# Antibody variants against a NIPSNAP family protein

The target is a NIPSNAP family protein from the Terrabacteria group.

Target sequence: MVYELRVYRCMPGRKADVLTRFRDHTMGFFRKHGIHVVGFWETAVGELDELTYITRYESWEDREKKWGAFQADPEWHRVREKSHERGWLVEHIRTALLTATDFSPKV

Starting Fv, numbered sequentially along each chain (HC marks heavy-chain residues, LC light-chain residues, and target residues are unmarked): VH: QVQLVQSGAEVKKPGSSVKVSCKASGGIFRSYSYSWVRQAPGQGLEWMGGILPAFGSTNYAQKFQGRVTITADESTSTAYMELSSLRSEDTAVYYCARKELLADYENFTIVWGQGTMVTVSS VL: QSVLTQPPSVSGAPGQRVTISCTGGNSNVKLFNNAHWYQQLPGAAPKLLIYGDGERASGVPDRFSGSQSGTSASLAITGLQADDEADYYCQSKDLKTLQYFFGGGTQLTVL

This is the structural model for those sequences.
Amino acid sequence: MVYELRVYRCMPGRKADVLTRFRDHTMGFFRKHGIHVVGFWETAVGELDELTYITRYESWEDREKKWGAFQADPEWHRVREKSHERGWLVEHIRTALLTATDFSPKV
Amino acid sequence: QVQLVQSGAEVKKPGSSVKVSCKASGGIFRSYSYSWVRQAPGQGLEWMGGILPAFGSTNYAQKFQGRVTITADESTSTAYMELSSLRSEDTAVYYCARKELLADYENFTIVWGQGTMVTVSS
Amino acid sequence: QSVLTQPPSVSGAPGQRVTISCTGGNSNVKLFNNAHWYQQLPGAAPKLLIYGDGERASGVPDRFSGSQSGTSASLAITGLQADDEADYYCQSKDLKTLQYFFGGGTQLTVL
Repeated sequence: MVYELRVYRCMPGRKADVLTRFRDHTMGFFRKHGIHVVGFWETAVGELDELTYITRYESWEDREKKWGAFQADPEWHRVREKSHERGWLVEHIRTALLTATDFSPKV
Repeated sequence: QVQLVQSGAEVKKPGSSVKVSCKASGGIFRSYSYSWVRQAPGQGLEWMGGILPAFGSTNYAQKFQGRVTITADESTSTAYMELSSLRSEDTAVYYCARKELLADYENFTIVWGQGTMVTVSS
Repeated sequence: QSVLTQPPSVSGAPGQRVTISCTGGNSNVKLFNNAHWYQQLPGAAPKLLIYGDGERASGVPDRFSGSQSGTSASLAITGLQADDEADYYCQSKDLKTLQYFFGGGTQLTVL
């Protein structure tokens, strides 16, 4: 199992739009392409314009296939372009590739 | 700043093997994938395979399956490609290239080594 | 024979626009948001020009642009200059096998 941490730093004033795109669109594409999400979190204290989530894959190869298919989906591209009509939503995405320790609960 | 420095040119006999090194500077070695690409004189680019040092996993082009071995040594930040059972058709420049595993669209890069000429002749 | 098909050569006069095509044909290679373009000057290693959905690599002037669909990709060069004379390669991968493929290359001549 391999996990990918993704921390979105939203453009000022755009976090609600990021959350709406995930709720209304991105989650559907994740299901379509078999991308498992461990969870989504907002930063309660700290950098408040953030959305944090973790995906899980069987391997890096599984991630390349599933994420690649998602990124290559023309319907997703259309949604993403539409969401940026009034400017970019996300300033920066910090990512990390994680493996579980032997003491980690299963997620 | 970011550089891939490859080992020097080699002249080899048919039937032998060659091992080309690719030493990386800059960045964290395991954060990248490393690929090997060759180019015969006057010909196009041909992907040979690659390695993910973080997982030790390899993927080889079908044409080279069984003849190519790609390895990595994190302690020296060096990737290697070994090609066995050499023939005259294997005469080419061999390049290493690297890219970040988790690429950011704003700063995506692919860095290439300078190339290593391998000549196979009797 | 190459999985990705490019014209062997194209030419243009200084200041003109040229395009270079890359098609996957009957392969499982996906080109939408998955095509890279490289420039190779004589005697040099390849240099990344275009990646992703037409993004330019750092330092690449905006007269280079990429476009793609599910079955083809195109590199466009406007304001053609003498030092654009080079070989150009597309690259993509088969999303099922994760094998990478280069096109056969296109020699650009500036007349």

All structures and effects here come from comparing predicted complexes, and none is measured.

## The helices around Ala72 and Trp60

Variant 1 changes LC phenylalanine 32 to tyrosine and LC lysine 96 to threonine. The phenylalanine has no stable contact, and the lysine makes a backbone hydrogen bond with Lys65. Computed binding holds level, so the starting design stays. LC Tyr32 meets Ala72 and Pro74 and hydrogen-bonds to His77, without evident benefit. LC Thr96 keeps the backbone bond.

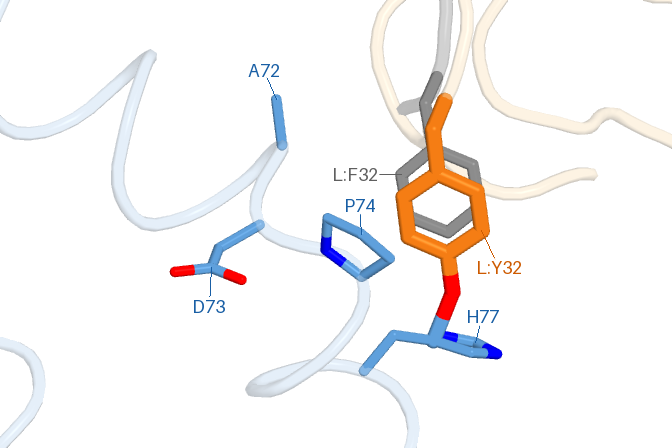
LC phenylalanine 32 to tyrosine beside Ala72, Pro74 and His77, with the old side chain gray, the new one orange and target residues blue. These views use one predicted model apiece and draw its polar contacts as dashes; only those that persist from model to model count as bonds in the text.

Variant 2 changes HC leucine 102 to valine and HC tyrosine 105 to asparagine. The leucine lies against Glu4, Trp60 and the strand from Thr95 to Leu97, while the tyrosine grazes Gln71. The pair ranks worse. HC Val102 reaches only Thr95 and HC Asn105 has no partner, though HC Leu101 picks up Leu97. Valine may be too short for this site.

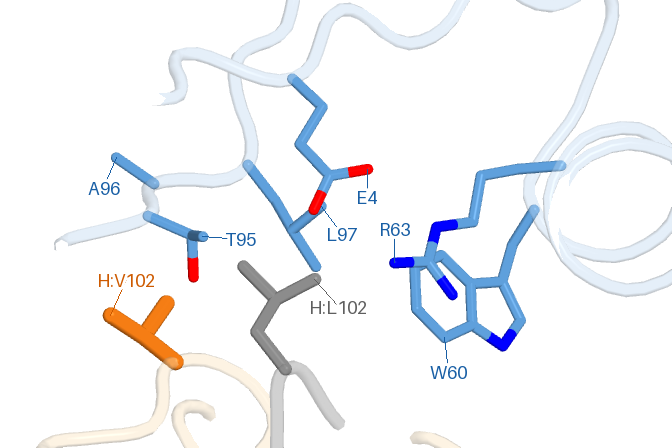
HC leucine 102 to valine, with Glu4, Trp60, Thr95 and Leu97.

Variant 3 changes HC leucine 52 to lysine, HC phenylalanine 55 to tyrosine and LC lysine 96 to arginine. Both HC residues touch Trp60, the phenylalanine also meets Val2 and Leu97, and LC Lys96 bonds to Lys65. The predicted effect is neutral, and nothing is kept. A new salt bridge from HC Lys52 to Glu64 may offset the loss of the Val2 contact and the Lys65 bond.

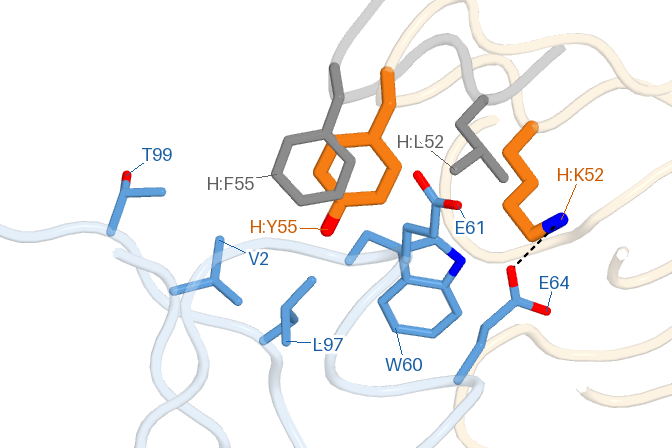
HC leucine 52 to lysine and phenylalanine 55 to tyrosine, with Val2, Trp60, Glu64 and Leu97.

Variant 4 changes LC asparagine 33 to serine and LC lysine 96 to threonine. The asparagine brushes Gln71 and Ala72, and the lysine has its backbone bond to Lys65. Computed binding goes up sharply, making this the best design so far. LC Ser33 only skims Ala72, and LC Thr96 keeps the bond. New hydrogen bonds appear elsewhere, from LC Asn34 to His77 and the Gln71 backbone, and from HC Tyr105 to Trp76. The smaller serine may let its loop settle closer, although neither replacement is tested alone.

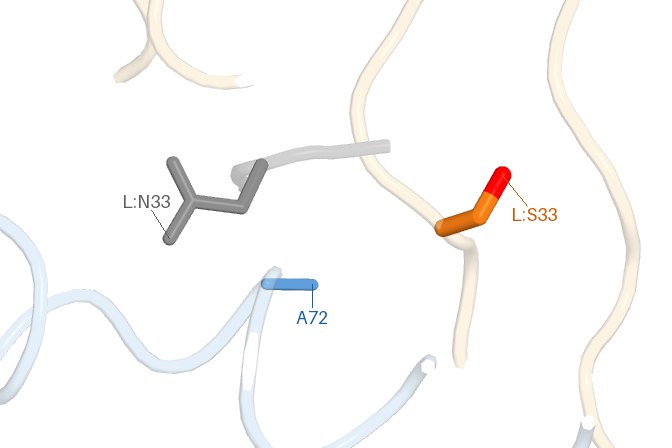
LC asparagine 33 to serine near Ala72, with the old binder overlaid on the new pose.

## The helical face and the neighboring strands

Variant 5 changes HC tyrosine 105 to glycine, LC leucine 31 to glutamate and LC leucine 95 to tyrosine. HC Tyr105 contacts Trp76 and Arg80, both leucines touch Ala69, and LC Leu95 also covers Gly68. The calculation strongly disfavors the set. HC Gly105 loses contact, LC Glu31 moves to Pro74, and LC Tyr95 spans Gly68 and Ala72. The hydrogen bonds from LC Asn34 to His77 and LC Thr96 to Lys65 disappear, suggesting that the loops sit differently on the helix.

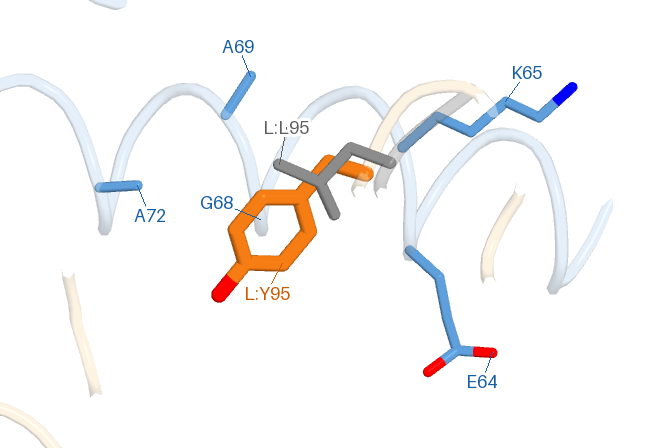
LC leucine 95 to tyrosine, with Gly68, Ala69 and Ala72.

Variant 6 changes HC leucine 52 to valine and LC lysine 93 to arginine. The leucine touches Trp60, and the lysine forms a salt bridge with Glu64. The ranking hardly moves, and neither is kept. Both contacts survive, probably because each replacement preserves the original chemistry.

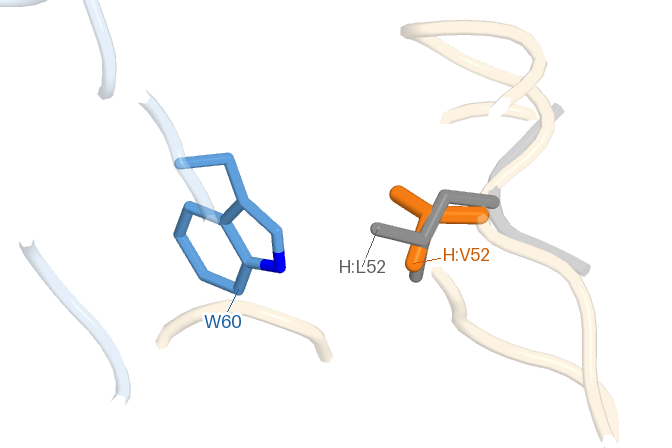
HC leucine 52 to valine beside Trp60.

Variant 7 changes HC phenylalanine 55 to tryptophan and HC aspartate 104 to arginine. The phenylalanine rests on Trp60 and Leu97, and the aspartate pairs with Arg6. The predicted effect is negative. HC Trp55 keeps the same partners, but HC Arg104 only grazes Ile93, and HC Tyr105 leaves Trp76 and Arg80. A long, positive side chain may be unwelcome near Arg6.

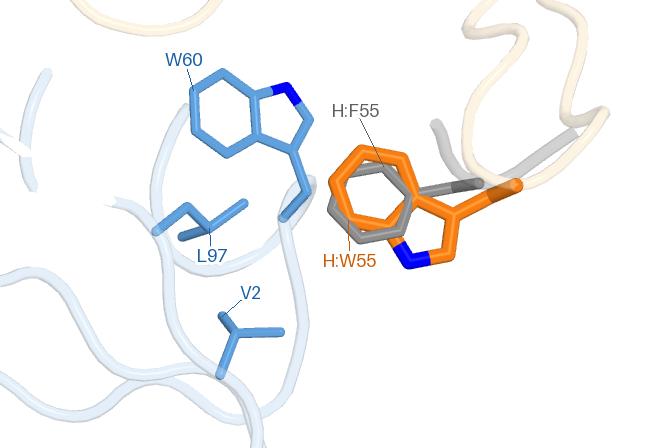
HC phenylalanine 55 to tryptophan, with Val2, Trp60 and Leu97.

Variant 8 changes LC serine 33 to asparagine, LC asparagine 34 to leucine and LC glutamine 99 to leucine. The serine skims Ala72, LC Asn34 bonds to Gln71 and His77, and the glutamine has no stable contact. Computed binding goes down. LC Asn33 brushes Gln71, LC Leu34 brushes His77, and LC Leu99 stays uninvolved. Leucine's side chain cannot hydrogen-bond, a likely cost, though reverting LC position 33 may also matter.

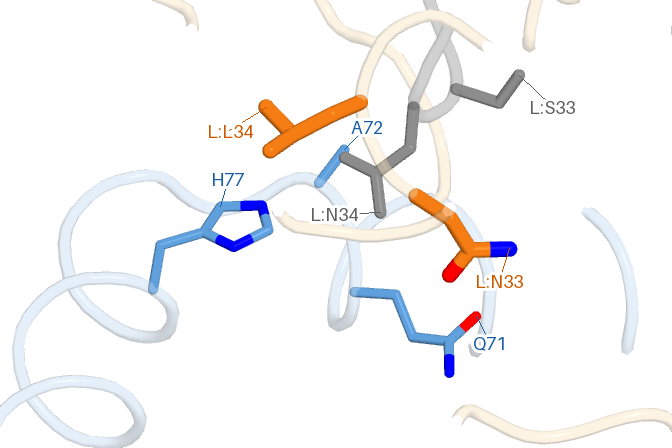
LC serine 33 to asparagine and asparagine 34 to leucine, with Gln71, Ala72 and His77.

## The helix from Trp60 to Lys65

Variant 9 changes HC leucine 52 to isoleucine, HC aspartate 104 to serine and LC leucine 98 to histidine. The HC residues contact Trp60 and Arg6 respectively, and LC Leu98 lies among Glu61, Glu64 and Lys65. This ranks far worse. HC Ile52 holds Trp60, HC Ser104 has no partner, and LC His98 retains only Glu61. HC Leu102 also loses Glu4 and Trp60. Leucine at LC position 98 may fit the hydrocarbon stems of the charged helix residues better than histidine does.

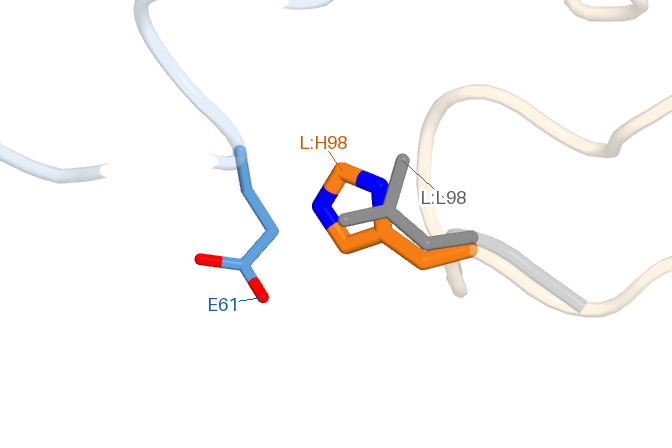
LC leucine 98 to histidine near Glu61, with the old binder overlaid on the new pose.

Variant 10 changes HC leucine 52 to proline, HC serine 57 to aspartate and LC leucine 98 to tyrosine. The old residues respectively touch Trp60, graze Glu61 and sit among Glu61, Glu64 and Lys65. The combination is predicted to be very harmful. HC Pro52 keeps Trp60 and HC Asp57 skims Ser59 and Trp60, but LC Tyr98 misses Glu64 and HC Leu102 leaves Trp60. A bulky ring, a stiffened loop or an acid near Glu61 could each be responsible.

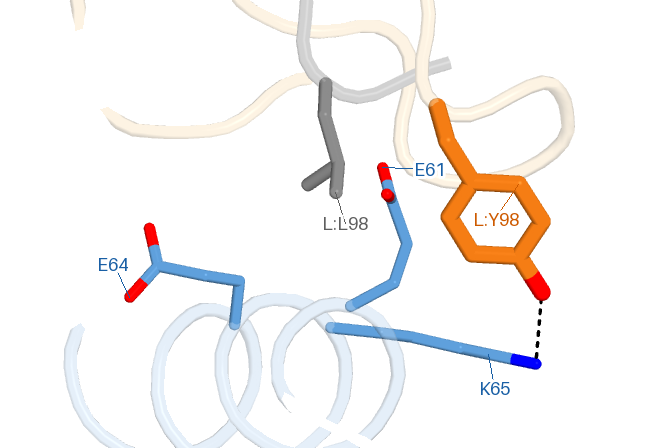
LC leucine 98 to tyrosine, with Glu61, Glu64 and Lys65.

Variant 11 changes HC leucine 102 to isoleucine and LC leucine 98 to alanine. The first leucine spans Glu4, Trp60 and the Thr95 strand, and the second meets Glu61, Glu64 and Lys65. Computed binding goes down steeply. HC Ile102 gains a backbone hydrogen bond with Thr95 but loses Glu4 and Trp60, and LC Ala98 loses contact. Isoleucine's branch next to the backbone and alanine's short reach probably both leave gaps.

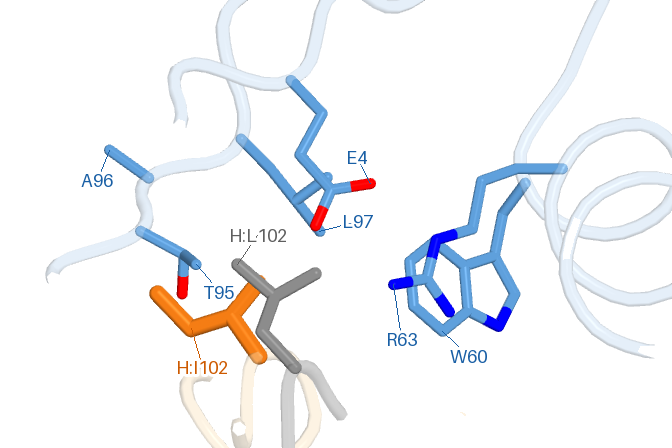
HC leucine 102 to isoleucine, with Glu4, Trp60 and Thr95 to Leu97.

Variant 12 changes LC phenylalanine 32 to tryptophan, LC threonine 96 to valine and LC leucine 98 to valine. Beforehand, these respectively brush Ala72, bond to Lys65 and rest on Glu61, Glu64 and Lys65. The predicted effect is strongly negative. LC Trp32 still only brushes Ala72, LC Val96 loses the backbone bond, and LC Val98 makes no lasting contact. Being hydrophobic seems insufficient at LC position 98 without leucine's length.

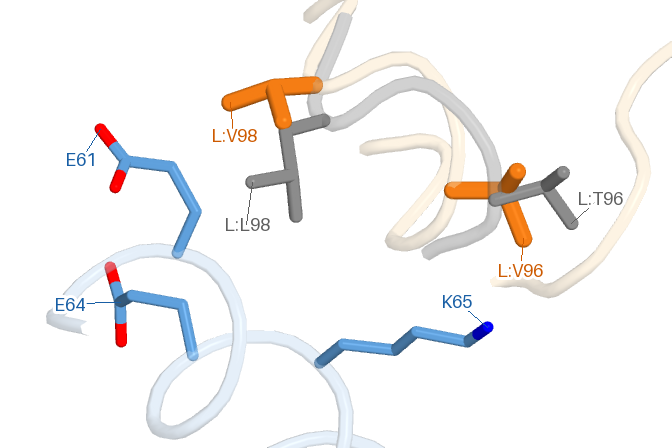
LC threonine 96 to valine and leucine 98 to valine, with Glu61, Glu64 and Lys65.

## Around Arg6, Glu64 and Arg80

Variant 13 changes HC aspartate 104 to threonine, LC alanine 35 to isoleucine and LC lysine 93 to arginine. The aspartate pairs with Arg6 and the lysine with Glu64, while the alanine has no target partner. The calculation favors this set, which replaces variant 4 as the best design so far. HC Thr104 lies against Ile93, LC Arg93 keeps the salt bridge, and HC Tyr105 loses its Trp76 bond. Threonine's methyl group may suit Ile93, or LC Ile35, still out of contact, may act within the antibody.

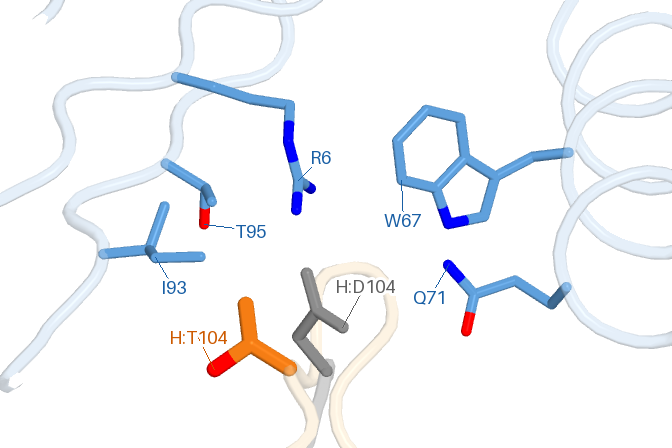
HC aspartate 104 to threonine, with Arg6 and Ile93.

Variant 14 changes LC aspartate 53 to methionine and LC glutamate 55 to aspartate. Both old residues pair with Arg80, and LC Asp53 also touches His77. The changes are predicted to be harmless but are not kept. LC Met53 spreads over Trp76, His77 and Arg80, perhaps compensating for its lost charge, while LC Asp55 maintains a salt bridge to Arg80.

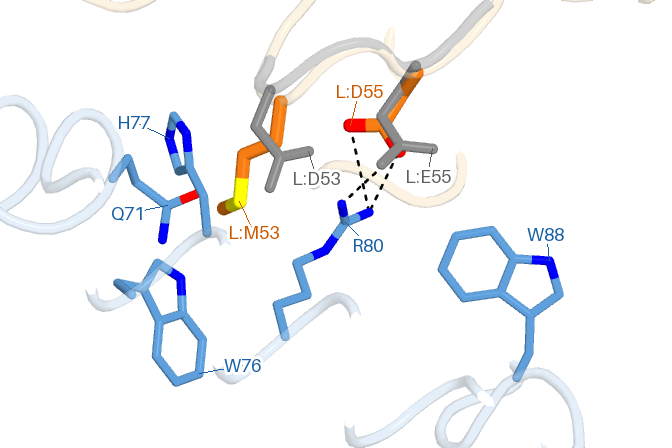
LC aspartate 53 to methionine and glutamate 55 to aspartate, with Trp76, His77 and Arg80.

Variant 15 changes HC threonine 104 to aspartate, LC arginine 93 to leucine and LC threonine 96 to lysine. Their current partners are Ile93, Glu64 and Lys65 respectively. The variant ranks worse. HC Asp104 regains Arg6, but LC Leu93 cannot form the Glu64 salt bridge and LC Lys96 loses the backbone bond. The restored charge pair apparently does not repay these losses.

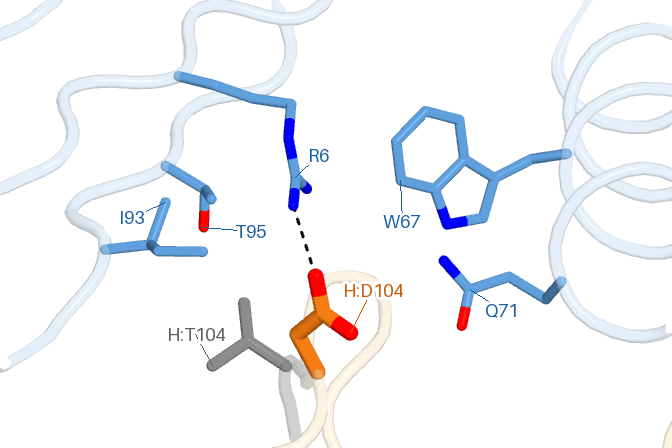
HC threonine 104 to aspartate, with Arg6 and Ile93.

## Gly68, His77 and the Thr95 strand

Variant 16 changes LC aspartate 53 to serine and LC leucine 95 to threonine. The aspartate contacts His77 and Arg80, and the leucine covers Gly68 and Ala69. Computed binding goes far down. LC Ser53 keeps only His77, and LC Thr95 merely grazes Lys65. Glycine and alanine leave a shallow patch on the helix that probably suits leucine, and serine, unlike methionine, adds nothing in place of the Arg80 bridge.

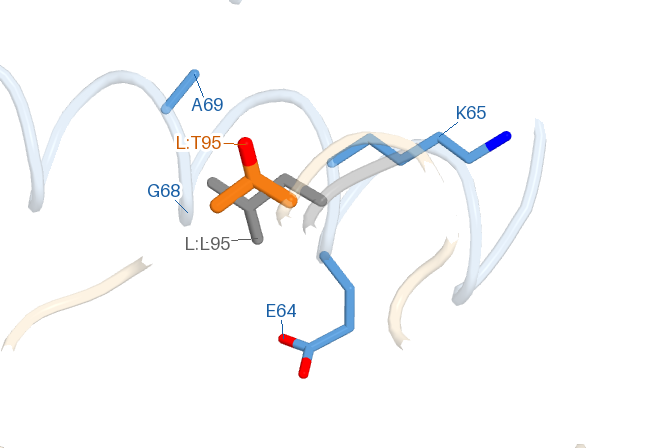
LC leucine 95 to threonine, with Lys65, Gly68 and Ala69.

Variant 17 changes HC phenylalanine 55 to tyrosine, HC leucine 102 to phenylalanine and LC leucine 95 to valine. The HC residues share Trp60 and Leu97 among their partners, and LC Leu95 covers Gly68 and Ala69. The set is heavily disfavored by the calculation. HC Tyr55 keeps its contacts, HC Phe102 trades Ala96 for Arg63, and LC Val95 loses Ala69. The ring at HC position 102 may be too bulky and the valine too short.

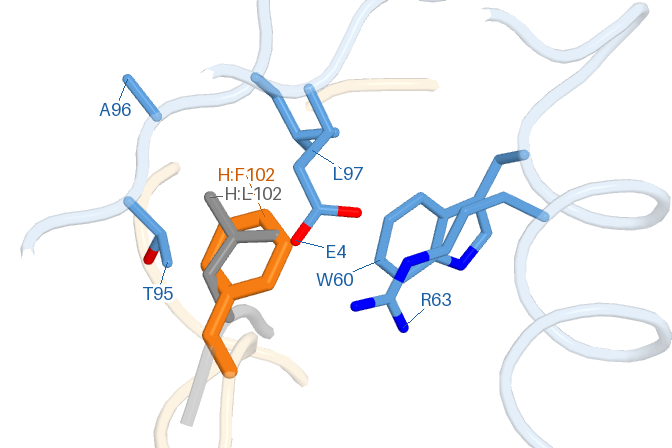
HC leucine 102 to phenylalanine, with Trp60, Arg63 and Thr95 to Leu97.

Variant 18 changes HC tyrosine 105 to arginine, LC asparagine 34 to isoleucine and LC arginine 93 to methionine. The tyrosine touches Gln71 and Arg80, the asparagine bonds to Gln71 and His77, and LC Arg93 pairs with Glu64. Together they are predicted to be harmful. HC Arg105 reaches Trp88 but brings positive charge close to Arg80. LC Ile34 keeps contact without hydrogen bonds, and LC Met93 only skims Glu64. Repulsion and lost polar pairing are both plausible causes.

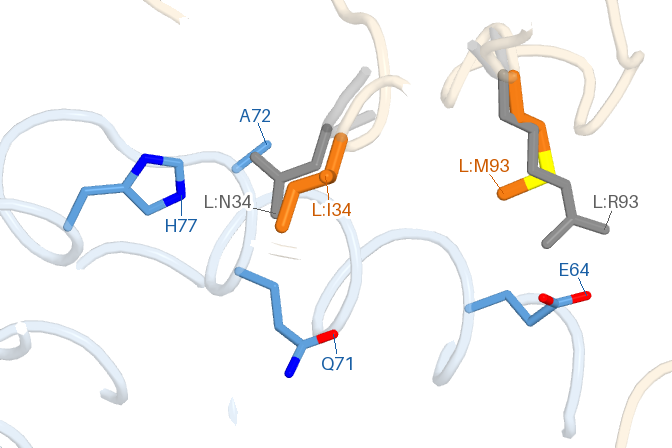
LC asparagine 34 to isoleucine and arginine 93 to methionine, with Glu64, Gln71 and His77.

## The whole interface

Variant 13 is the best overall, with predicted binding far above the start. It carries HC Thr104 and LC Ser33, LC Ile35, LC Arg93 and LC Thr96.

Final sequence: VH: QVQLVQSGAEVKKPGSSVKVSCKASGGIFRSYSYSWVRQAPGQGLEWMGGILPAFGSTNYAQKFQGRVTITADESTSTAYMELSSLRSEDTAVYYCARKELLATYENFTIVWGQGTMVTVSS VL: QSVLTQPPSVSGAPGQRVTISCTGGNSNVKLFSNIHWYQQLPGAAPKLLIYGDGERASGVPDRFSGSQSGTSASLAITGLQADDEADYYCQSRDLTTLQYFFGGGTQLTVL

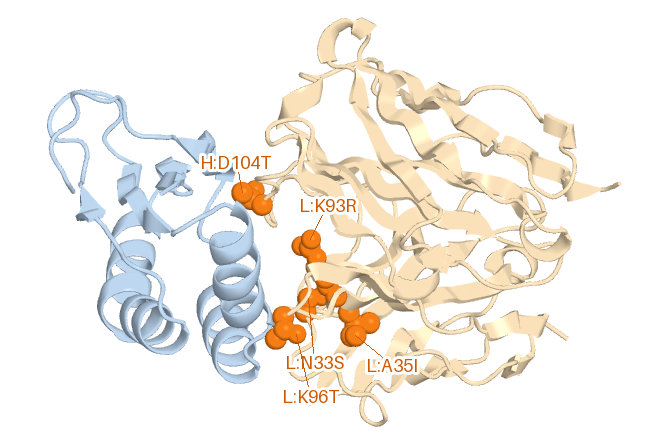
The final complex, with the target pale blue, the binder pale orange and side chains that differ from the start as orange spheres.

The predictions favor leucine at HC 102 between Trp60 and the strands, at LC 98 among Glu61, Glu64 and Lys65, and at LC 95 over Gly68 and Ala69. Every variant replacing one of these ranks worse, usually by a wide margin, though always alongside other replacements.

Around them, the calculation favors an aromatic ring at HC 55 against Trp60 and Leu97, tyrosine at HC 105 by Gln71 and Arg80, and a hydrogen-bonding asparagine at LC 34. It also favors a positive residue at LC 93 facing Glu64 and acidic residues at LC 53 and 55 facing Arg80, with methionine tolerated at LC 53. Small hydroxyl side chains accompany the predicted gains: serine at LC 33 and threonine at LC 96 and HC 104. The predictions argue against reshaping the leucines, placing arginine near Arg6 or Arg80, and making LC 34 or LC 93 hydrophobic.